# Interface edits in a minibinder against a pyridoxamine 5'-phosphate oxidase family protein

Target, from Micrococcaceae: MDFATTQGTGFTVGFLGTISNEGGPRIRAVIMRRFDQSPERIFFATNANAQKVIEIRDQPQVALTLQDNDSAVQLRIEGTANVVEDPAQRRNAWESLAPHSRQLYASPEVPGRPLTENVYSLVDDSEMRSAFERFAWIRMDLAWLDWLDLAAEPQHRWQFRLNEGSWRGQRVVP

Starting binder, 66 residues: MSEEEEALSIFIKIKIYLLYQVYKNRPGDAVYPVKFRVVLNDKIVIYEAWVEKKDGKWKAGHRRLQ

Computed backbone of the complex, before any changes:
């Protein structure tokens, strides 16, 4: 696999699917912050009051899709997501963020709420001190992988499923 | 190459891809070993695999140890 240098955006994005409390699908971009390998886990940082966090708490089954235009590869992932409640792990994740990334949690406003005519609150030191309380650390435990390589000739597709601690793979029709 | 060996090769690629996608925008040099255990044909097969960032460039490799 050949890697290409990306432009320095500072963000690594995946598209996370959740199940709403009404049973419908919801999809949005998330920033992947960490990948653990034993067991396989992907971590995201998000606003604790965001709808996706409520949805994950109610129904933890999630999907995540990565698409890389440079390699013509799509990776689809399924598993379960959980909000990390352990204070040390959550603090460590917060401390690992760049300062500008912590700014994402400085506003007391809930993402997605209707905007009124009122002027936005200024962010002061007390709101920055409260920013950690708006920070959620999400752990996705991976259980299913679907790898599609559109650049290969012939095109190749493999699926993997986690069974009792071991991954089993199968080639499938692209 | 057997289907089991091909599956292992693809699984290693998936882990390399995830390490790259998650960490590609972090500054500085780094080496990320790929960690895995796979049983092939009732034998444990041991592979060494990694992805490395050095001087802004990414490189990946793997080899079978047994």
């Amino acid at each position: 696999m050949d890697f290409a240098t990306t432009q320095g955006t500072g963000f690594t994005v995946g598209f996370l699917g959740t199940i709403s409390n009404e049973g419908g699908p919801r999809i949005r971009a998330v920033i992947m912050r960490r990948f653990d390998q034993s067991p396989e886990r992907i971590f995201f940082a998000t606003n604790a009051n965001a709808q996706k966090v409520i949805e994950i708490r109610d129904q933890p089954q999630v999907a995540l899709t990565l698409q890389d235009n440079d390699s013509a590869v799509q990776l689809r992932i399924e598993g379960t997501a959980n909000v990390v409640e352990d204070p040390a792990q959550r603090r460590n994740a917060w401390e690992s963020l760049a300062p500008h990334s912590r700014q994402l949690y400085a506003s007391p406003e809930v993402p997605g709420r209707p905007l009124t005519e009122n002027v936005y609150s200024l962010v002061d030191d007390s709101e920055m001190r409260s920013a950690f309380e708006r920070f959620a650390w999400i752990r996705m435990d991976l259980a299913w992988l679907d790898w599609l390589d559109l650049a290969a000739e012939p095109q190749h597709r493999w699926q993997f499923r986690l069974n009792e601690g071991s991954w089993r793979g199968q080639r499938v029709v692209p | 190459m057997s289907e089991e060996e091909e599956a292992l090769s693809i699984f290693i690629k998936i882990k390399i891809y995830l390490l790259y996608q998650v960490y590609k925008n972090r500054p500085g040099d780094a080496v990320y070993p790929v960690k895995f255990r796979v049983v092939l044909n009732d034998k444990i097969v041991i592979y060494e695999a990694w992805v490395e960032k050095k001087d802004g460039k990414w490189k990946a490799g793997h080899r079978r140890l047994q």

The binder's first helix lay across a target β-sheet bearing hydrophobic residues such as Phe35, Leu75, Trp147 and Phe160, bordered by Glu40, Asp68, Arg171 and a loop around Gly10. All structures and binding effects described here were computed, and none was measured. Each mutant was made from, and compared with, the parent, meaning the best binder up to that point.

## The helix and the target's sheet

Lys15Pro+Gln21Leu changed a lysine that met target Gln37 and Glu40, and a glutamine that hydrogen-bonded to target Asp68 and Thr12. The mutant behaved in the prediction as a compromised binder. Pro15 rested on target Phe35, while Leu21 traded the Asp68 bond for contact with target Leu66. Proline may have strained the helix, and leucine's side chain cannot form hydrogen bonds.

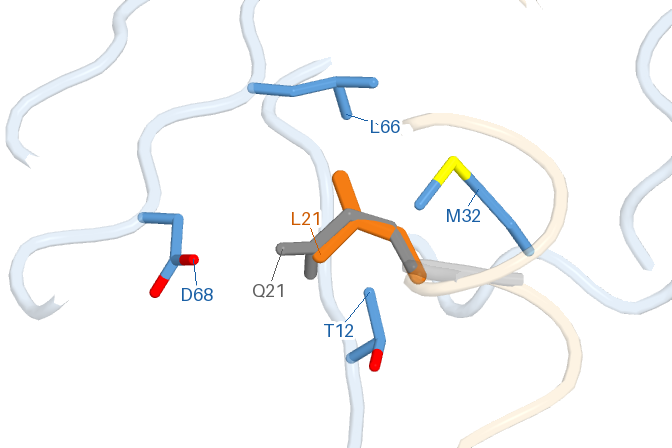
Gln21Leu near target Thr12, Met32, Leu66 and Asp68, with the old side chain gray, the new one orange and target residues blue. Here and below, any dashes link polar atoms that lie close in one sampled model; the description keeps to bonds found in a majority of the models.

Leu18Met+Leu19Lys replaced two leucines on target Phe35, the first also touching target Leu75. With these edits, predicted affinity stayed about where it was, and the parent was retained. Met18 additionally reached target Leu142, and Lys19 bonded to the Phe35 backbone. Both long side chains kept the original packing, probably explaining the tolerance.

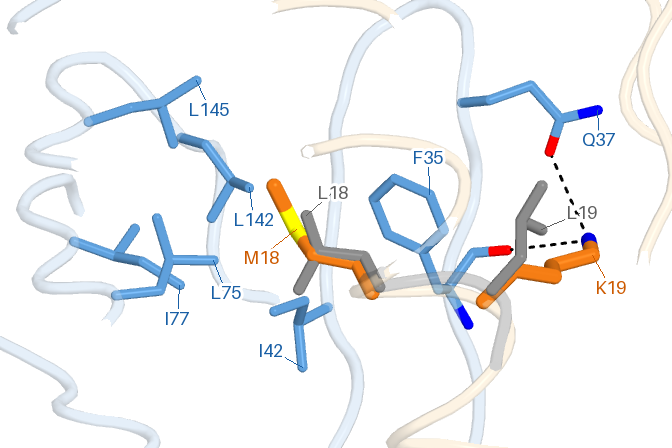
Leu18Met+Leu19Lys with target Phe35, Leu75 and Leu142.

Ala7Ser+Ile10Thr altered an alanine on target Phe160 and an isoleucine on target Trp147, Trp158 and Phe160. So edited, the binder was predicted to bind much as before, and neither edit was kept. Ser7 lay against Trp158, and Thr10 retained the isoleucine's partners, suggesting that small hydroxyl-bearing residues could fit this aromatic patch.

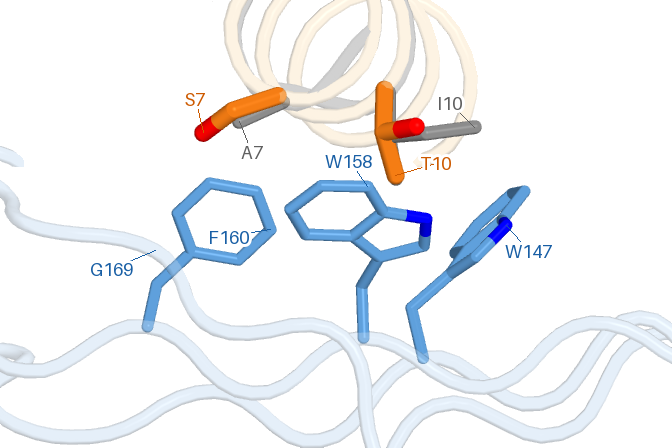
Ala7Ser+Ile10Thr with target Trp147, Trp158 and Phe160.

Gln21Leu+Trp58Phe removed the amide bonded to target Asp68 and shrank a ring lying on target Phe3. Compared with the parent, the mutant showed a loss of computed affinity. Leu21 met target Met32, and Phe58 only grazed target Asp2 and Thr5. Either the missing hydrogen bond or the reduced aromatic packing could have been responsible.

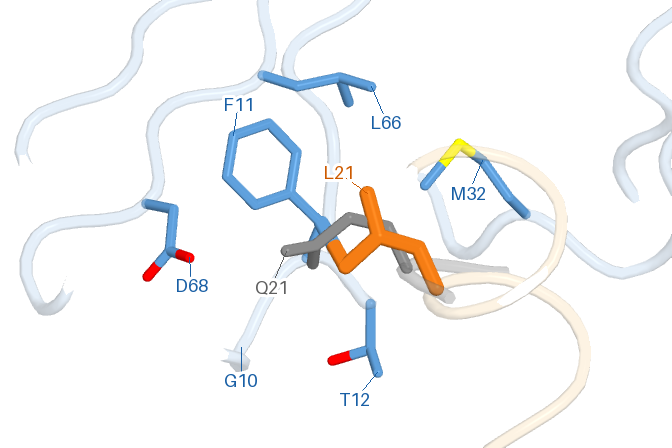
Gln21Leu with target Thr12, Met32 and Asp68.

Phe11Asp+Leu18Phe changed the binder phenylalanine set against target Leu145, Phe160 and Trp167, and the leucine on target Phe35 and Leu75. The result was that predicted binding deteriorated sharply. The binder could not be placed reliably, leaving its contacts unknown. Burying a carboxylate among hydrophobic residues was plausibly costly, and Phe18 may have crowded its pocket.

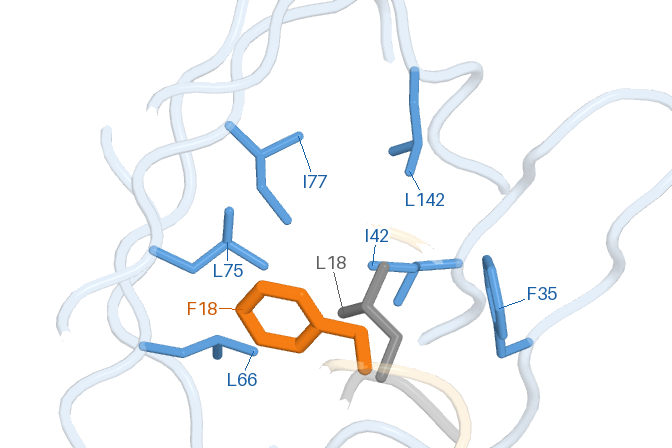
Leu18Phe laid onto the parent's pose, with target Phe35, Ile42, Leu75 and Ile77.

Leu18Ile+Val51Met altered the same leucine and a strand valine touching target Phe3. This mutant was expected to bind about as tightly as the parent, which was retained. Ile18 kept the leucine's partners and added target Ile42, whereas Met51 made no lasting contact. The pocket apparently accepted another aliphatic shape.

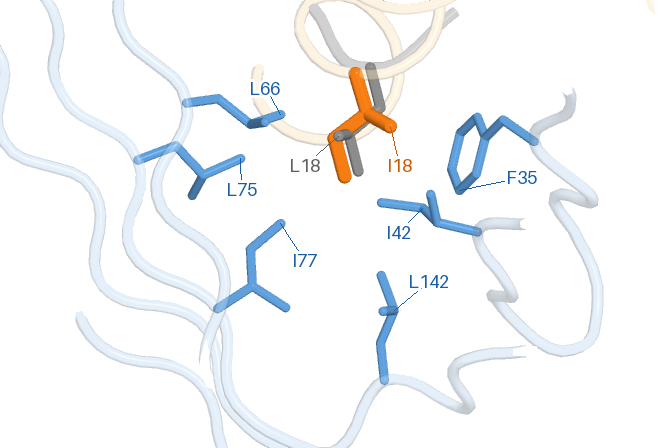
Leu18Ile with target Phe35, Ile42 and Leu75.

Ile14Ser+Tyr23His replaced an isoleucine nestled among target Leu75, Leu145, Trp147 and Phe160, and a tyrosine engaging target Arg34 and the Phe35 backbone. The modelled mutant behaved as a weaker binder. Ser14 touched only Trp147, and His23 had no consistent partner. Lost hydrophobic packing was a likely cause, although the tyrosine's lost hydrogen bond may also have mattered.

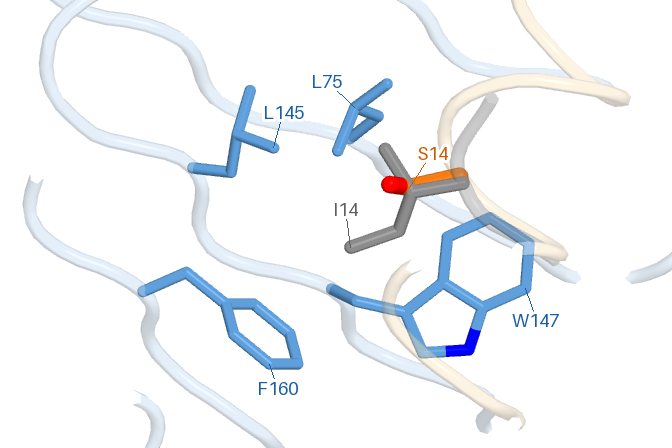
Ile14Ser with target Leu75, Leu145, Trp147 and Phe160.

## Around target Asp68 and the Gly10 loop

Tyr17Lys+Tyr20Lys removed one ring from target Leu66, Asp68, Val73, Leu75 and Trp147, and another from target Phe3. With the two lysines, predicted affinity fell. The binder shifted, with Lys17 forming a salt bridge to Asp68 and a hydrogen bond to target Ser71, while Lys20 only skimmed the loop. The new polar contacts seemingly did not repay the packing and hydrogen bonds lost.

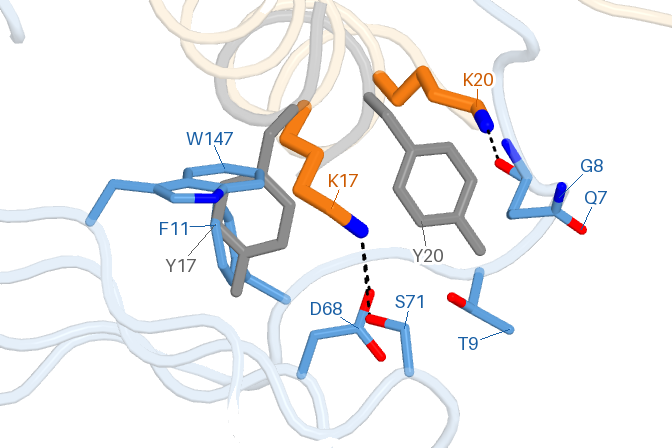
Tyr17Lys+Tyr20Lys with target Gly8, Phe11, Asp68, Ser71 and Trp147.

Tyr17Phe+Asn25Asp took the hydroxyl off the ring beside target Asp68 and changed an asparagine that met target Gly10 and the target Phe11 backbone. Carrying these edits, the binder was predicted to bind more readily, and it became the parent. Phe17 kept the tyrosine's packing, while Asp25 hydrogen-bonded to both the backbone and side chain of target Thr12. Those bonds, or easier burial of the ring, may have supplied the gain.

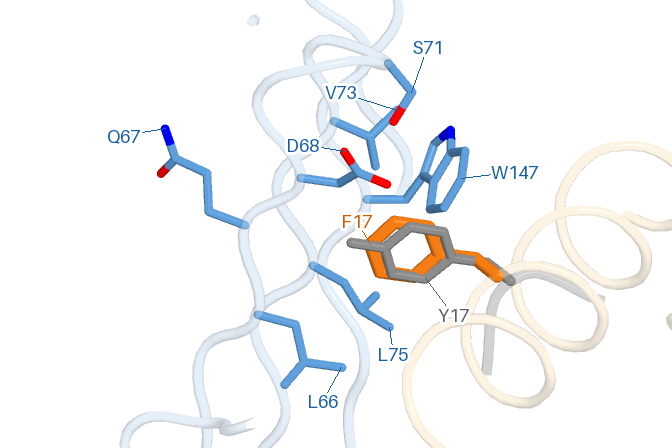
Tyr17Phe with target Leu66, Asp68, Val73, Leu75 and Trp147.

## The polar rim and neighbouring pockets

Glu3Asp+Tyr20Met changed two marginal contacts of the new parent, where Glu3 brushed target Trp158 and Arg171, and Tyr20 brushed target Asp68. Relative to that parent, the mutant showed a large loss of predicted affinity. Asp3 still grazed Trp158, and Met20 had no stable contact. These small differences did not explain the outcome.

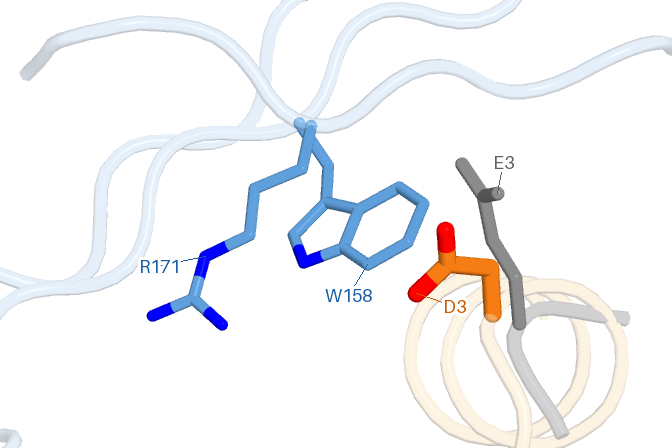
Glu3Asp with target Trp158 and Arg171.

Leu18Ile+Arg26Ile altered the leucine on target Phe35 and Leu75, and a loop arginine bonded to the target Arg33 backbone. Overall, computed binding deteriorated greatly. Ile18 again added target Ile42, but Ile26 found no regular partner. Because Leu18Ile had been tolerated in another pairing, losing the arginine was the likelier cause.

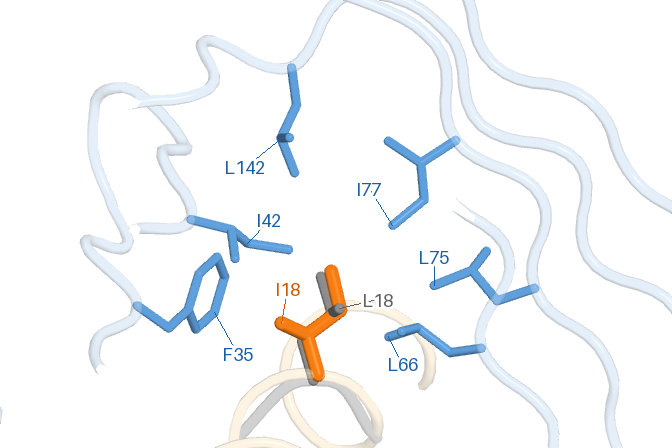
Leu18Ile among target Phe35, Ile42, Leu75 and Ile77.

Glu6Lys+Asp25Lys reversed the charges of a glutamate paired with target Arg171 and the aspartate bonded to target Thr12. This mutant was predicted to bind far more loosely. Lys6 stayed on target Trp158 and Lys25 lay along the target loop, but the salt bridge and Thr12 bonds were gone. Either loss, or repulsion from Arg171, could have contributed.

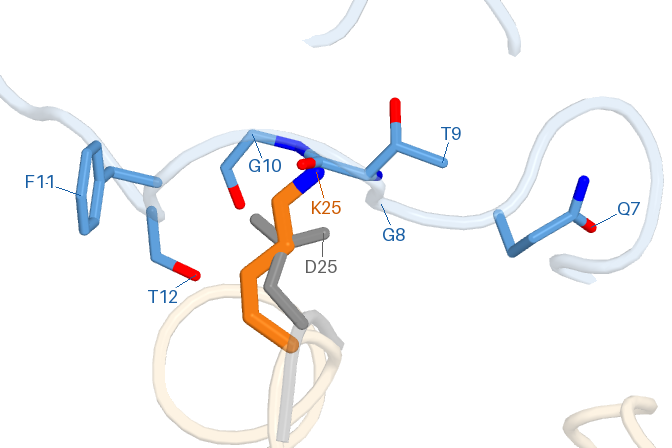
Asp25Lys with target Gly8, Gly10, Phe11 and Thr12.

## From target Phe35 to Trp147

Lys15Leu+Val22Leu replaced the lysine contacting target Phe35, Gln37 and Glu40, and a valine on target Met32, Arg33 and Arg34. The mutant behaved computationally as a poorer binder. Leu15 kept only Phe35, Leu22 exchanged Arg33 for Phe35, and binder Asp25 lost its bond to the target Thr12 backbone. The bulkier residue at 22 may have disturbed the fit of the helix end.

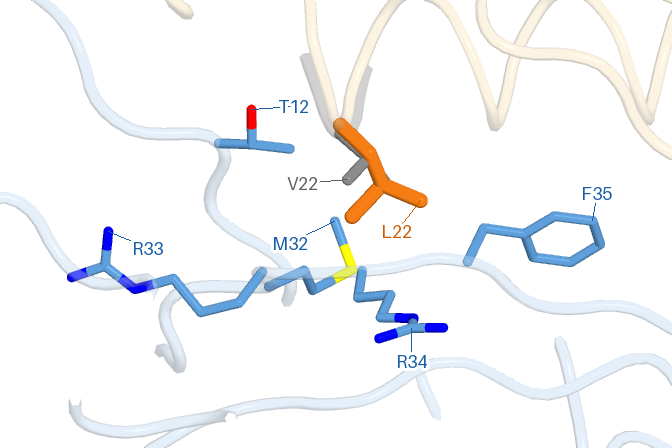
Val22Leu with target Thr12, Met32, Arg33, Arg34 and Phe35.

Lys15Met+Phe17Met removed the same lysine, with its salt bridge to target Glu40, and the ring on target Leu66, Asp68, Val73, Leu75 and Trp147. With both methionines, predicted affinity rose, and the mutant became the parent. Met15 lay on target Phe35, and Met17 on target Phe11, Asp68 and Trp147. In a shifted pose, binder Leu18 reached target Ile77, and binder Gln21 left Asp68 to bond with the target loop backbone. The flexible side chains perhaps let the helix reseat, though neither edit was tested alone.

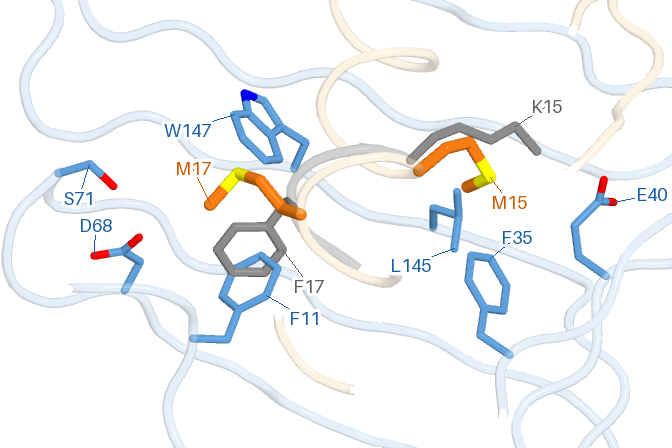
Lys15Met+Phe17Met with target Phe11, Phe35, Glu40, Asp68 and Trp147.

Gln21Ile+Trp50Leu changed the glutamine now bonded to the backbone of target Phe11 and Thr12, and a tryptophan without persistent target contact. So modified, the binder was expected to bind less readily. It moved, placing Ile21 on target Met32, Arg33 and Arg34, while Leu50 remained unengaged. Loss of the glutamine's hydrogen bonds was a plausible cause, consistent with both Gln21Leu mutants.

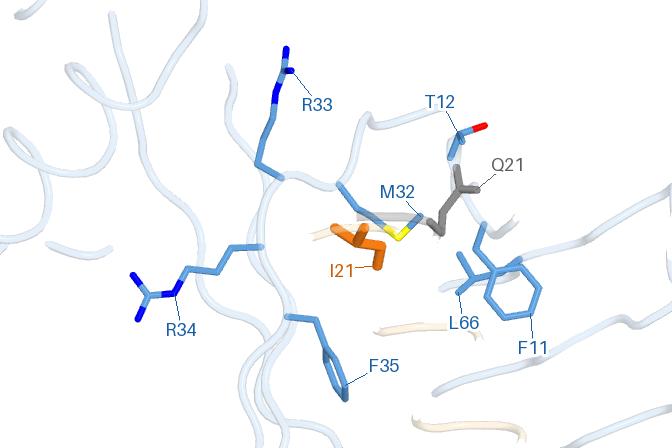
Gln21Ile with target Phe11, Thr12, Met32, Arg33 and Arg34.

Ala7Met+Met17Phe enlarged an alanine on target Trp158 and replaced the methionine on target Phe11, Asp68 and Trp147. Compared with the parent, the mutant showed essentially no change in predicted affinity and was not adopted. Met7 added target Phe160 and Gly169, and Phe17 regained target Leu66 and Leu75, but binder Leu18 lost target Ile77. Gains and losses may have cancelled.

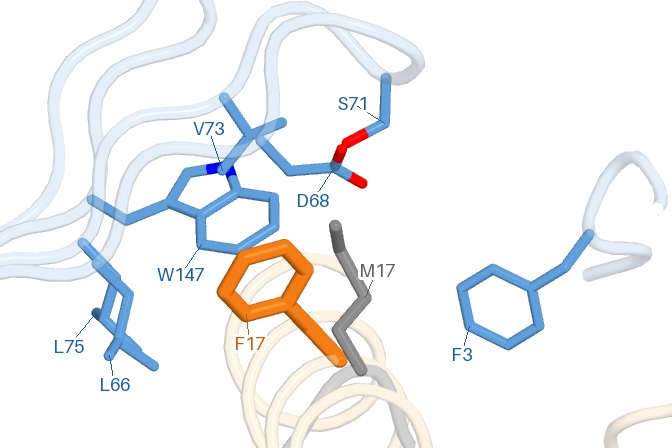
Met17Phe with target Leu66, Asp68, Leu75 and Trp147.

## The helix and its flanking strands

Leu18Lys+Phe36Tyr changed the leucine on target Phe35, Leu75 and Ile77, and a strand residue that scarcely reached target Glu40. The outcome was a severe deterioration in predicted binding. No dependable arrangement of the complex emerged. A charge in the hydrophobic pocket was the probable cause, since methionine and isoleucine had been tolerated there.

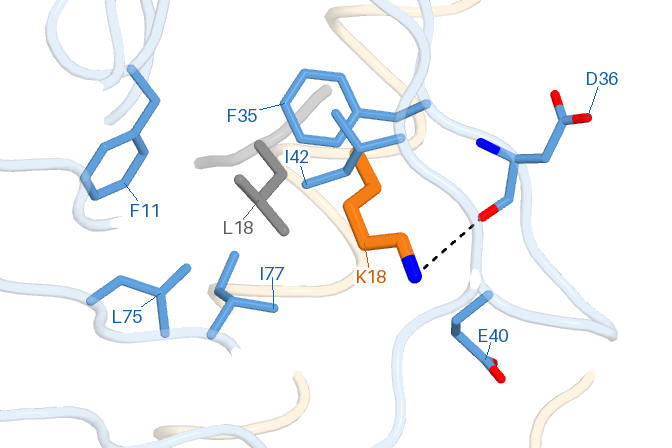
Leu18Lys with target Phe35, Ile42, Leu75 and Ile77.

Lys24Ile+Ala60Leu altered a lysine lightly touching target Thr9, Gly10 and Phe11, and an alanine just reaching target Phe3 and Ala4. This mutant was modelled as binding much more loosely. Ile24 had no settled contact, while Leu60 met target Gly8 and formed a backbone bond with target Thr6. The pose shifted, and binder Tyr23 and Arg26 lost their bonds to the target backbone, which may have outweighed the additions.

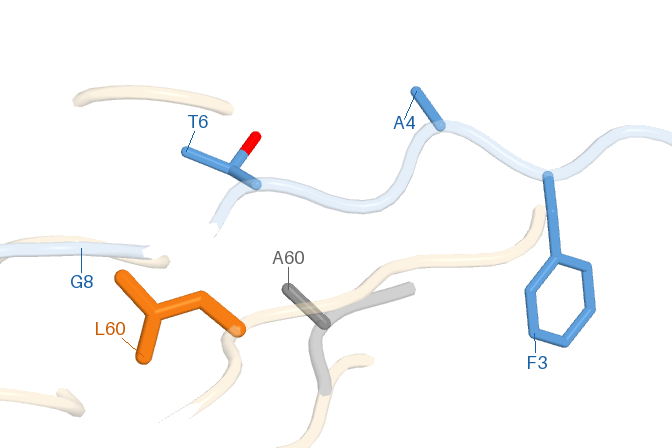
Ala60Leu with target Phe3, Ala4, Thr6 and Gly8.

## The whole interface

The best design carried Lys15Met+Tyr17Met+Asn25Asp relative to the start. It was predicted to bind far better than the starting binder, with a confidently modelled interface.

Best binder: MSEEEEALSIFIKIMIMLLYQVYKDRPGDAVYPVKFRVVLNDKIVIYEAWVEKKDGKWKAGHRRLQ

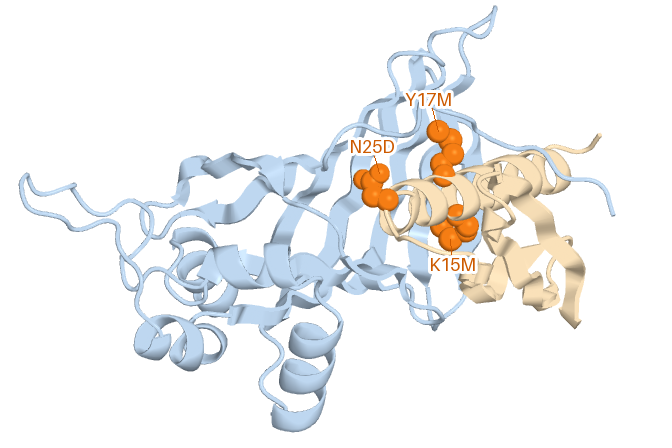
The final complex, with the target pale blue, the binder pale orange and the side chains that differ from the start as orange spheres.

The predictions favored a hydrophobic helix face, with binder Ile10, Phe11 and Ile14 covering the patch around target Trp147 and Phe160, and an aliphatic residue at 18 against target Phe35 and Leu75. Methionine or phenylalanine suited binder position 17, and methionine at 15 served alongside either. Around this core, they favored binder side chains that hydrogen-bond to the target backbone: Gln21, Tyr23 and Arg26. Binder Arg37 and Val39 added backbone pairing with target Trp167. Binder Asp25 arrived in a favorable pair but held no steady contact in the final model.

The predictions disfavored mutants with charge at binder positions 11, 17 or 18, serine at 14, proline at 15, aliphatic residues at 21 or 26, or lysines at both 6 and 25. Some edits to lightly touching residues were also costly. Because all edits came in pairs, these preferences for individual positions remain inferences.